The target is an acyl-CoA thioesterase from Flavobacteriales.

Target sequence: MKSRQSGIFVRWSAFALYPRIMVHKYEMRVRYSDTDQMQRLHHAAYVEYLEVVRIEFLRALGFSYSRLEQSGYLLPVNTLQVKYHRGVEYDEVLSFDTRVKVNSEIRLTFASEIHAADALVATATVELACIDSVRHRPCRLPEDLLHALQKASTEVE

Starting minibinder: GSSEPASQAELMRDQRELMKKAARKFDNLADKEEIKTVEEANAGIFDVILYASGPRDGDDVTHNFTFEFLDLQ

The two are predicted to dock like this:
Amino acid sequence: MKSRQSGIFVRWSAFALYPRIMVHKYEMRVRYSDTDQMQRLHHAAYVEYLEVVRIEFLRALGFSYSRLEQSGYLLPVNTLQVKYHRGVEYDEVLSFDTRVKVNSEIRLTFASEIHAADALVATATVELACIDSVRHRPCRLPEDLLHALQKASTEVE
Amino acid sequence: GSSEPASQAELMRDQRELMKKAARKFDNLADKEEIKTVEEANAGIFDVILYASGPRDGDDVTHNFTFEFLDLQ
Repeated sequence: MKSRQSGIFVRWSAFALYPRIMVHKYEMRVRYSDTDQMQRLHHAAYVEYLEVVRIEFLRALGFSYSRLEQSGYLLPVNTLQVKYHRGVEYDEVLSFDTRVKVNSEIRLTFASEIHAADALVATATVELACIDSVRHRPCRLPEDLLHALQKASTEVE
Repeated sequence: GSSEPASQAELMRDQRELMKKAARKFDNLADKEEIKTVEEANAGIFDVILYASGPRDGDDVTHNFTFEFLDLQ
């Protein structure tokens, strides 16, 4: 669904592309265990795939969930959205192109475009909230992670 | 709950399983209806709302799912 402010999609797309934004690329093959009787990828499988993708995105930045936890930080999902464009079958290769946006010092969003055979099959967003592992209350992202995310979401300068 | 810390692995597993369970309940969803599913995690940390819509005319999107975890809004 497009925004009701139609002119914005052109302007914001240009601004989002002008700074060099890091795009994380990940590929995986659809397995039988993720499909239904007609060998179509089950919609629920994307939840697990997006989990893997964001784990690998963070690892590529030098962070792991376990290391963040040891430092007192948890990153639960606040919101997850998947928009499905077409079905995917067993044995197809899914390509995930993922970008990150820092929404605030507390929240970040992964946005993925998902292709099979160069056709868009789904888009997704996963917004995470940073919380303190002891009290389970919102807290600021650790400074090193915040800086790495900001660098990945915009070009230096 | 405030004195029961959940590990990151437990949080991820609980949220993943809640979202998958909610998504599997809905094979063919009607457009524009808000559908709410409240699922309790084993740790009792989260309630989830699933919003879902089906195919619409003139839209390449066949359907979408949105999950919101109420305690983190």

All structures and outcomes here are computational: each reported effect on binding was predicted, not measured by experiment.

## Trial 1

The binder changes Q15E+M19Q+L72A were strongly disfavored by the calculation relative to the starting design. In the binder's first helix, Q15 had hydrogen-bonded to the backbone of target V77, and M19 had rested on target V47 and L80. Loop residue L72 had covered target P76 and N78. The variant could not be placed reliably, so it is only an inference that this greasy surface resisted the added polarity.

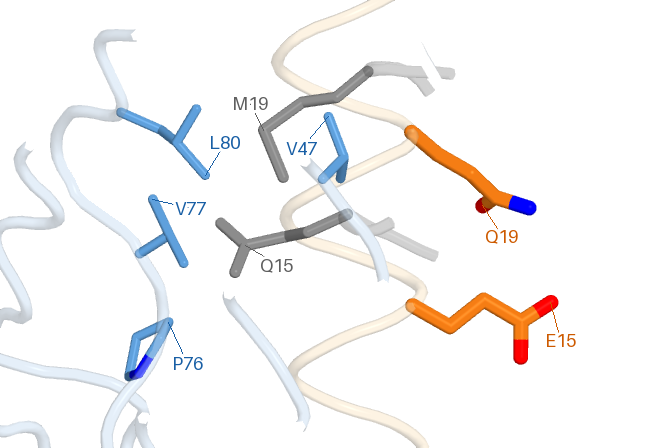
Q15E and M19Q overlaid on the earlier pose near target V47, P76, V77 and L80, with old side chains gray, new ones orange and target residues blue. Each close-up shows one of several predicted models, with close polar atoms joined by dashes; the text follows the consensus of the predictions, so the two can differ.

## Trial 2

The calculation heavily disfavored R16F+F67N+E68Q, and no dependable pose emerged. The changes removed the helix residue that formed a salt bridge with target E51, and the ring on the binder's third strand that lay against target L80. Either loss could have mattered, whereas neighboring E68 had only grazed the target.

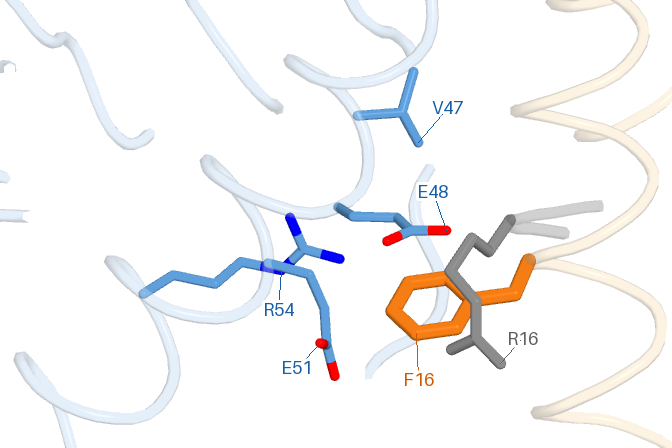
R16F beside target V47, E48, E51 and R54.

## Trial 3

L11M+F46L+F67L was disfavored. Helix residue M11 added target P76 to its contact with L74, while position 46, on the second strand, lost a marginal contact. L67 kept its backbone hydrogen bond to target L80 but no longer packed against it, and binder F65 left target Y84. Looser packing along the strand may have outweighed the gains.

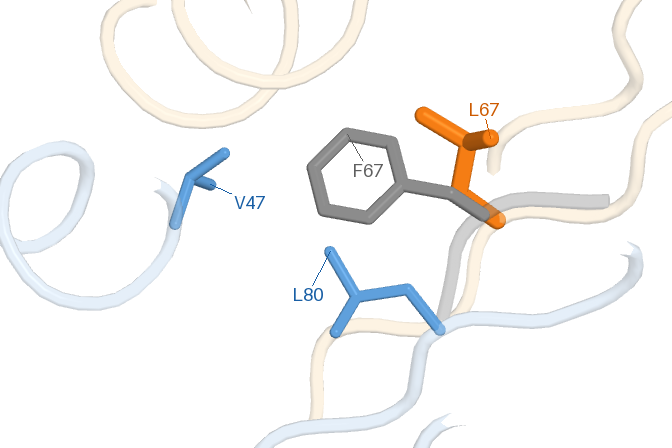
F67L with target V47 and L80.

## Trial 4

With F67M+L72M, the calculation again favored the starting design. Like leucine, M67 kept the backbone bond to target L80 without packing on it, suggesting that the ring filled this spot better. M72 exchanged target P76, N78 and a backbone bond to R107 for contact with P138.

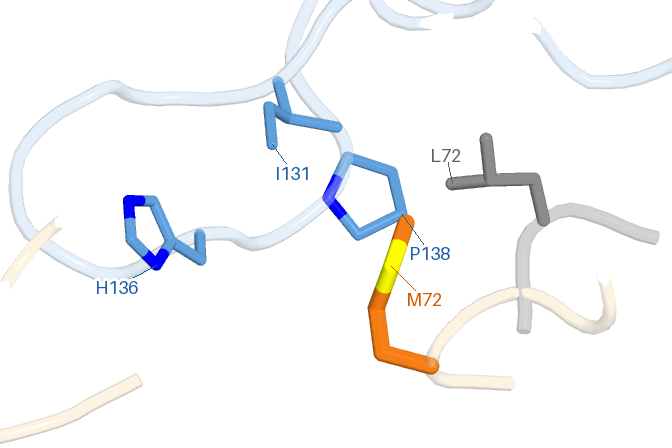
L72M near target I131, H136 and P138, with the old binder overlaid on the new pose.

## Trial 5

E4K+V61I+N64S was favored and became the running best. On the third strand, I61 reached target Y84 and H85 as well as K83, while S64 retained contact with K83. Loop position 4 had no stable contact before or after. Isoleucine's extra carbon plausibly improved the packing, though no change was tested alone.

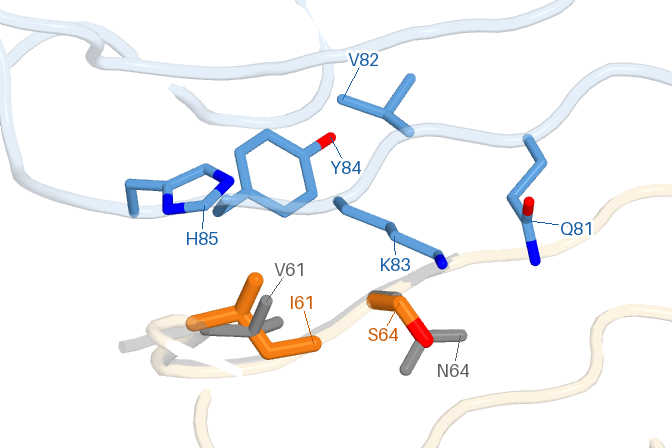
V61I and N64S along target Q81 to H85.

## Trial 6

The calculation disfavored R16K+H63F against the new running best. K16 formed salt bridges with both target E48 and E51, but strand residue F63, lacking histidine's nitrogens, lost the hydrogen bond and packing with target H43. Binder M12 also moved off target E51, I55 and Y65. These losses may have outweighed the extra salt bridge.

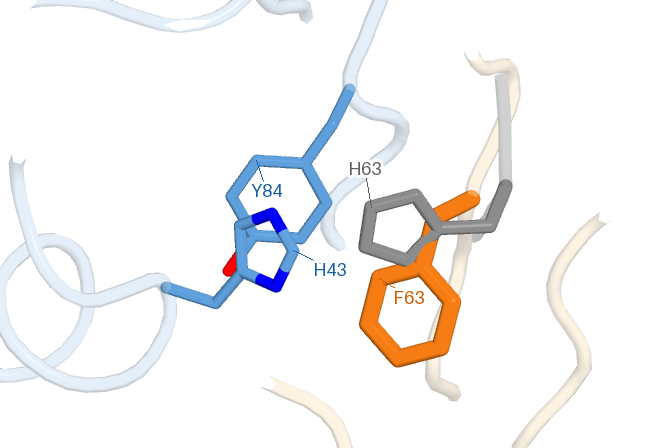
H63F beside target H43 and Y84.

## Trial 7

I61Q+S64N+E68K, all on the third strand, was disfavored. Q61 made a backbone bond to target Y84 but gave up isoleucine's packing on K83, Y84 and H85. N64 only brushed the target, and K68 found no lasting partner. The result was consistent with a preference for a hydrophobic side chain at 61.

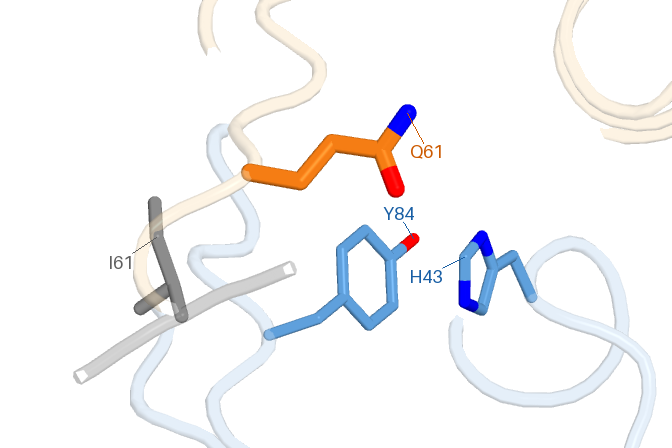
I61Q near target H43 and Y84, with the old binder overlaid on the new pose.

## Trial 8

The running best was favored over M19I+A23L+D60H. In the helix, the shorter, branched I19 touched target V47 but not L80, and L23 found no partner beyond target A44, which alanine already reached. On the strand, H60 lost the backbone bond to target H85. Either lost contact might explain the decline.

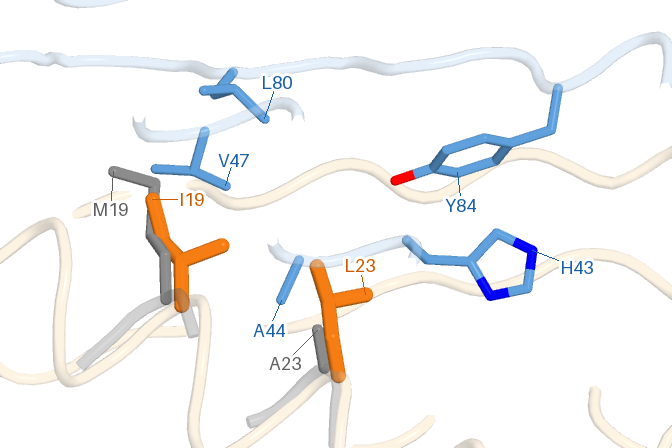
M19I and A23L among target H43, A44, V47, L80 and Y84.

## Trial 9

M12F+F67N was strongly disfavored, with no credible pose. Flexible M12 had fitted against target E51, I55 and Y65, where a rigid ring might be crowded. However, F67N had also been part of a heavily disfavored variant in trial 2, so the strand change alone could have been responsible.

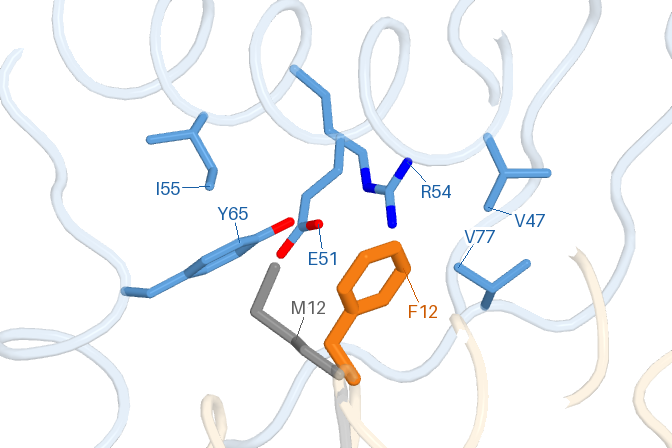
M12F near target E51, R54, I55 and Y65.

## Trial 10

The calculation disfavored M19V+D60V+F69W. V19 preserved the contacts with target V47 and L80, but V60 lost the backbone bond to target H85. Bulky W69 rested on target P76, giving up V77 and the backbone pairing with N78. Weaker attachment at both ends of the strand was a possible cause.

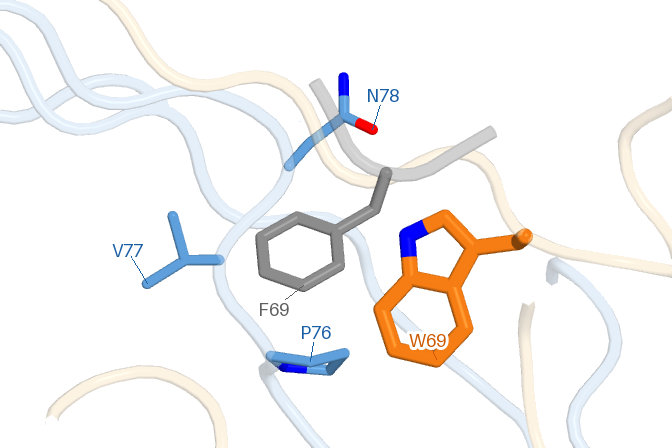
F69W near target P76, V77 and N78, with the old binder overlaid on the new pose.

## Trial 11

S7N+Q15V+F65M was disfavored by a wide margin and could not be positioned with confidence. Loop residue S7 had hardly met the target. Valine at 15 shortened a side chain that had reached target P76 and V77, and methionine at 65 removed a ring from target Y84. Both were plausible sources of the loss.

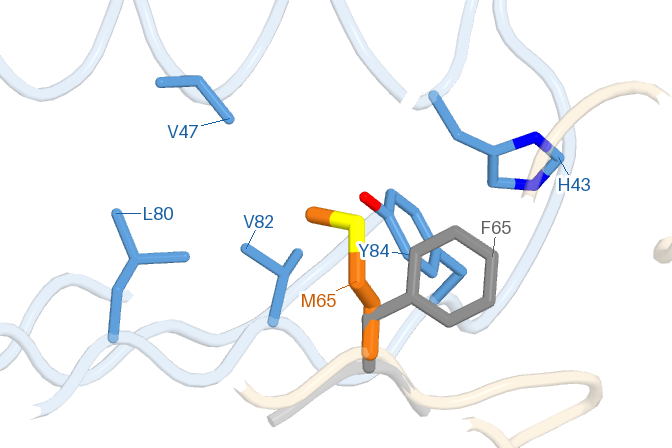
F65M among target H43, V47, L80, V82 and Y84.

## Trial 12

Y51H+P55K was strongly favored by the calculation and joined the trial 5 changes in the running best. Neither position, both on the second strand, had stable target contacts before or after. Elsewhere, binder L11 gained target P76, binder R24 gained target A44, and binder F46 settled on target L74.

The third strand also now paired two residues out of its earlier register, with binder F65 opposite target L80 and binder F67 opposite target N78. The benefit was presumably indirect, perhaps because replacing proline freed the backbone, but the two changes were not separated.

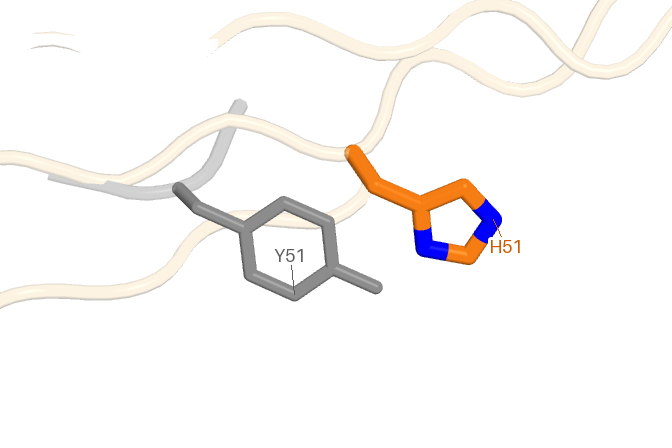
Y51H, with the old binder overlaid on the new pose and no target residue close enough to draw.

## Trial 13

Q8L+S64N was neither favored nor disfavored, and was not kept. In the helix, L8 lost glutamine's hydrogen bond to the backbone of target L75 but still packed on Y65, E69 and L74, suggesting that this bond was dispensable. N64, like serine, hydrogen-bonded to target Q81.

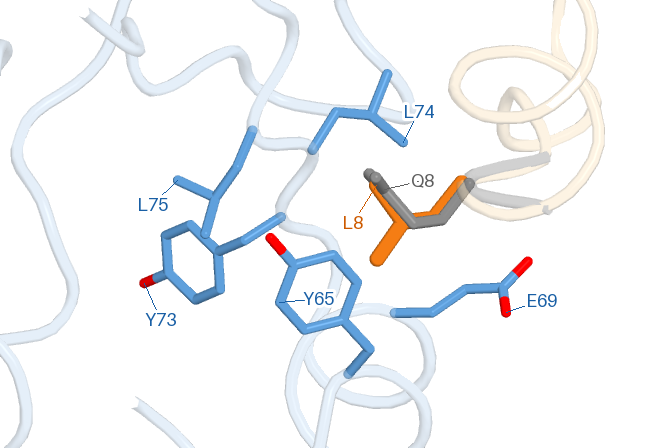
Q8L beside target Y65, E69, L74 and L75.

## Trial 14

The calculation strongly disfavored L11K+D59Y+T62E. K11 kept target L74 but lost P76, strand residue E62 left target Q81 and K83, and loop residue Y59 had no stable contact. The binder shifted, taking its F46 off target L74 and its I45 off target H136. A charge on the hydrophobic L74 and P76 patch may have contributed.

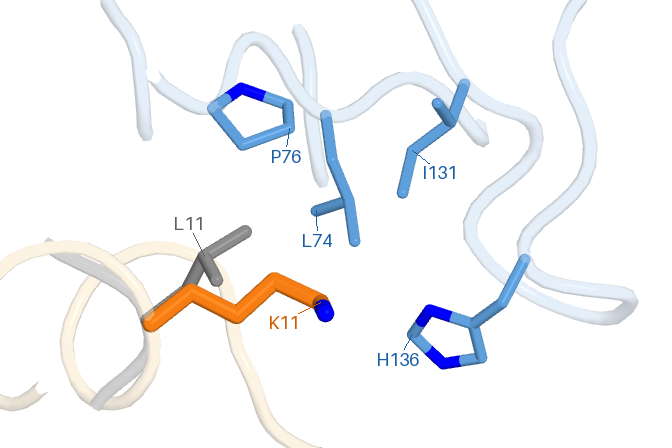
L11K near target L74, P76, I131 and H136.

## Trial 15

Q15L+F67Y+L72V came out about level with the running best, which was retained. L15 still packed on target P76 despite losing V77 and its hydrogen bond. Y67 kept the backbone pairing with target N78, and V72 touched target R137 as well as P138. Glutamine at 15 therefore seemed replaceable, at least in this combination.

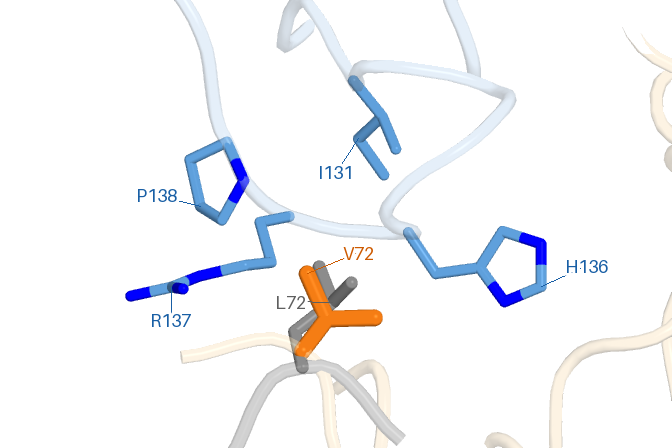
L72V beside target I131, H136, R137 and P138.

## Trial 16

F65N+L72Y was heavily disfavored. N65 abandoned target L80 and paired with V82, as in the earlier register, while hydrogen-bonding to Y84. Y72 moved from target P138 to P76, N78 and I131. The binder shifted, and its I45 and F46 lost target H136. The ring at 65 may have helped hold the favored arrangement.

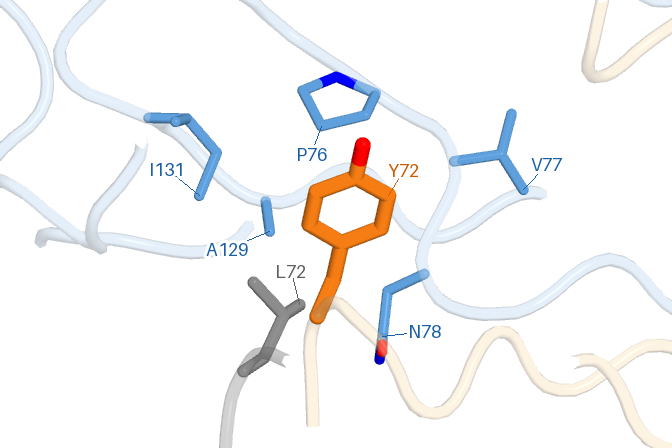
L72Y near target P76, N78 and I131, with the old binder overlaid on the new pose.

## Final design

The best design was that of trial 12, carrying E4K+Y51H+P55K+V61I+N64S. The calculation strongly favored it over the start and modelled its interface with confidence.

Final sequence: GSSKPASQAELMRDQRELMKKAARKFDNLADKEEIKTVEEANAGIFDVILHASGKRDGDDITHSFTFEFLDLQ

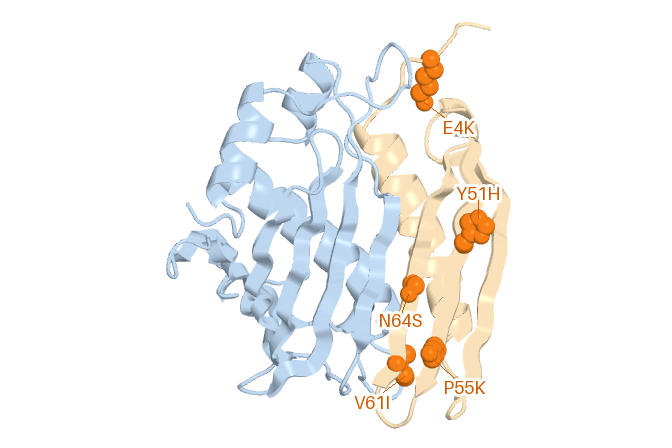
The final complex, with the target pale blue, the binder pale orange and the changed side chains as orange spheres.

## What the predictions favor

The predictions favored a helix lying across a largely hydrophobic target surface, with a strand paired along target N78 to Y84. Most side-chain preferences are inferences from combined changes.

In the helix, the favored design had hydrophobic residues at 11 for target L74 and P76, at 12 for target I55 and Y65, and at 19 for target V47 and L80. Positive charges at 16 and 20 met target E51 and E48. Positions 8 and 15 accepted glutamine or leucine.

On the strand, the predictions favored isoleucine at 61 and histidine at 63 against target H43 and Y84, a small polar residue at 64 for target Q81, and aromatic rings at 65 and 67. Binder F46 added packing on target L74, I131 and H136. The H51 and K55 pair was worth keeping despite lying outside the interface.

The changes to avoid, judging by the disfavored variants, were charges at 11, 15 or 62, short branched residues at 15 or 19, and loss of the ring at 65 or 67.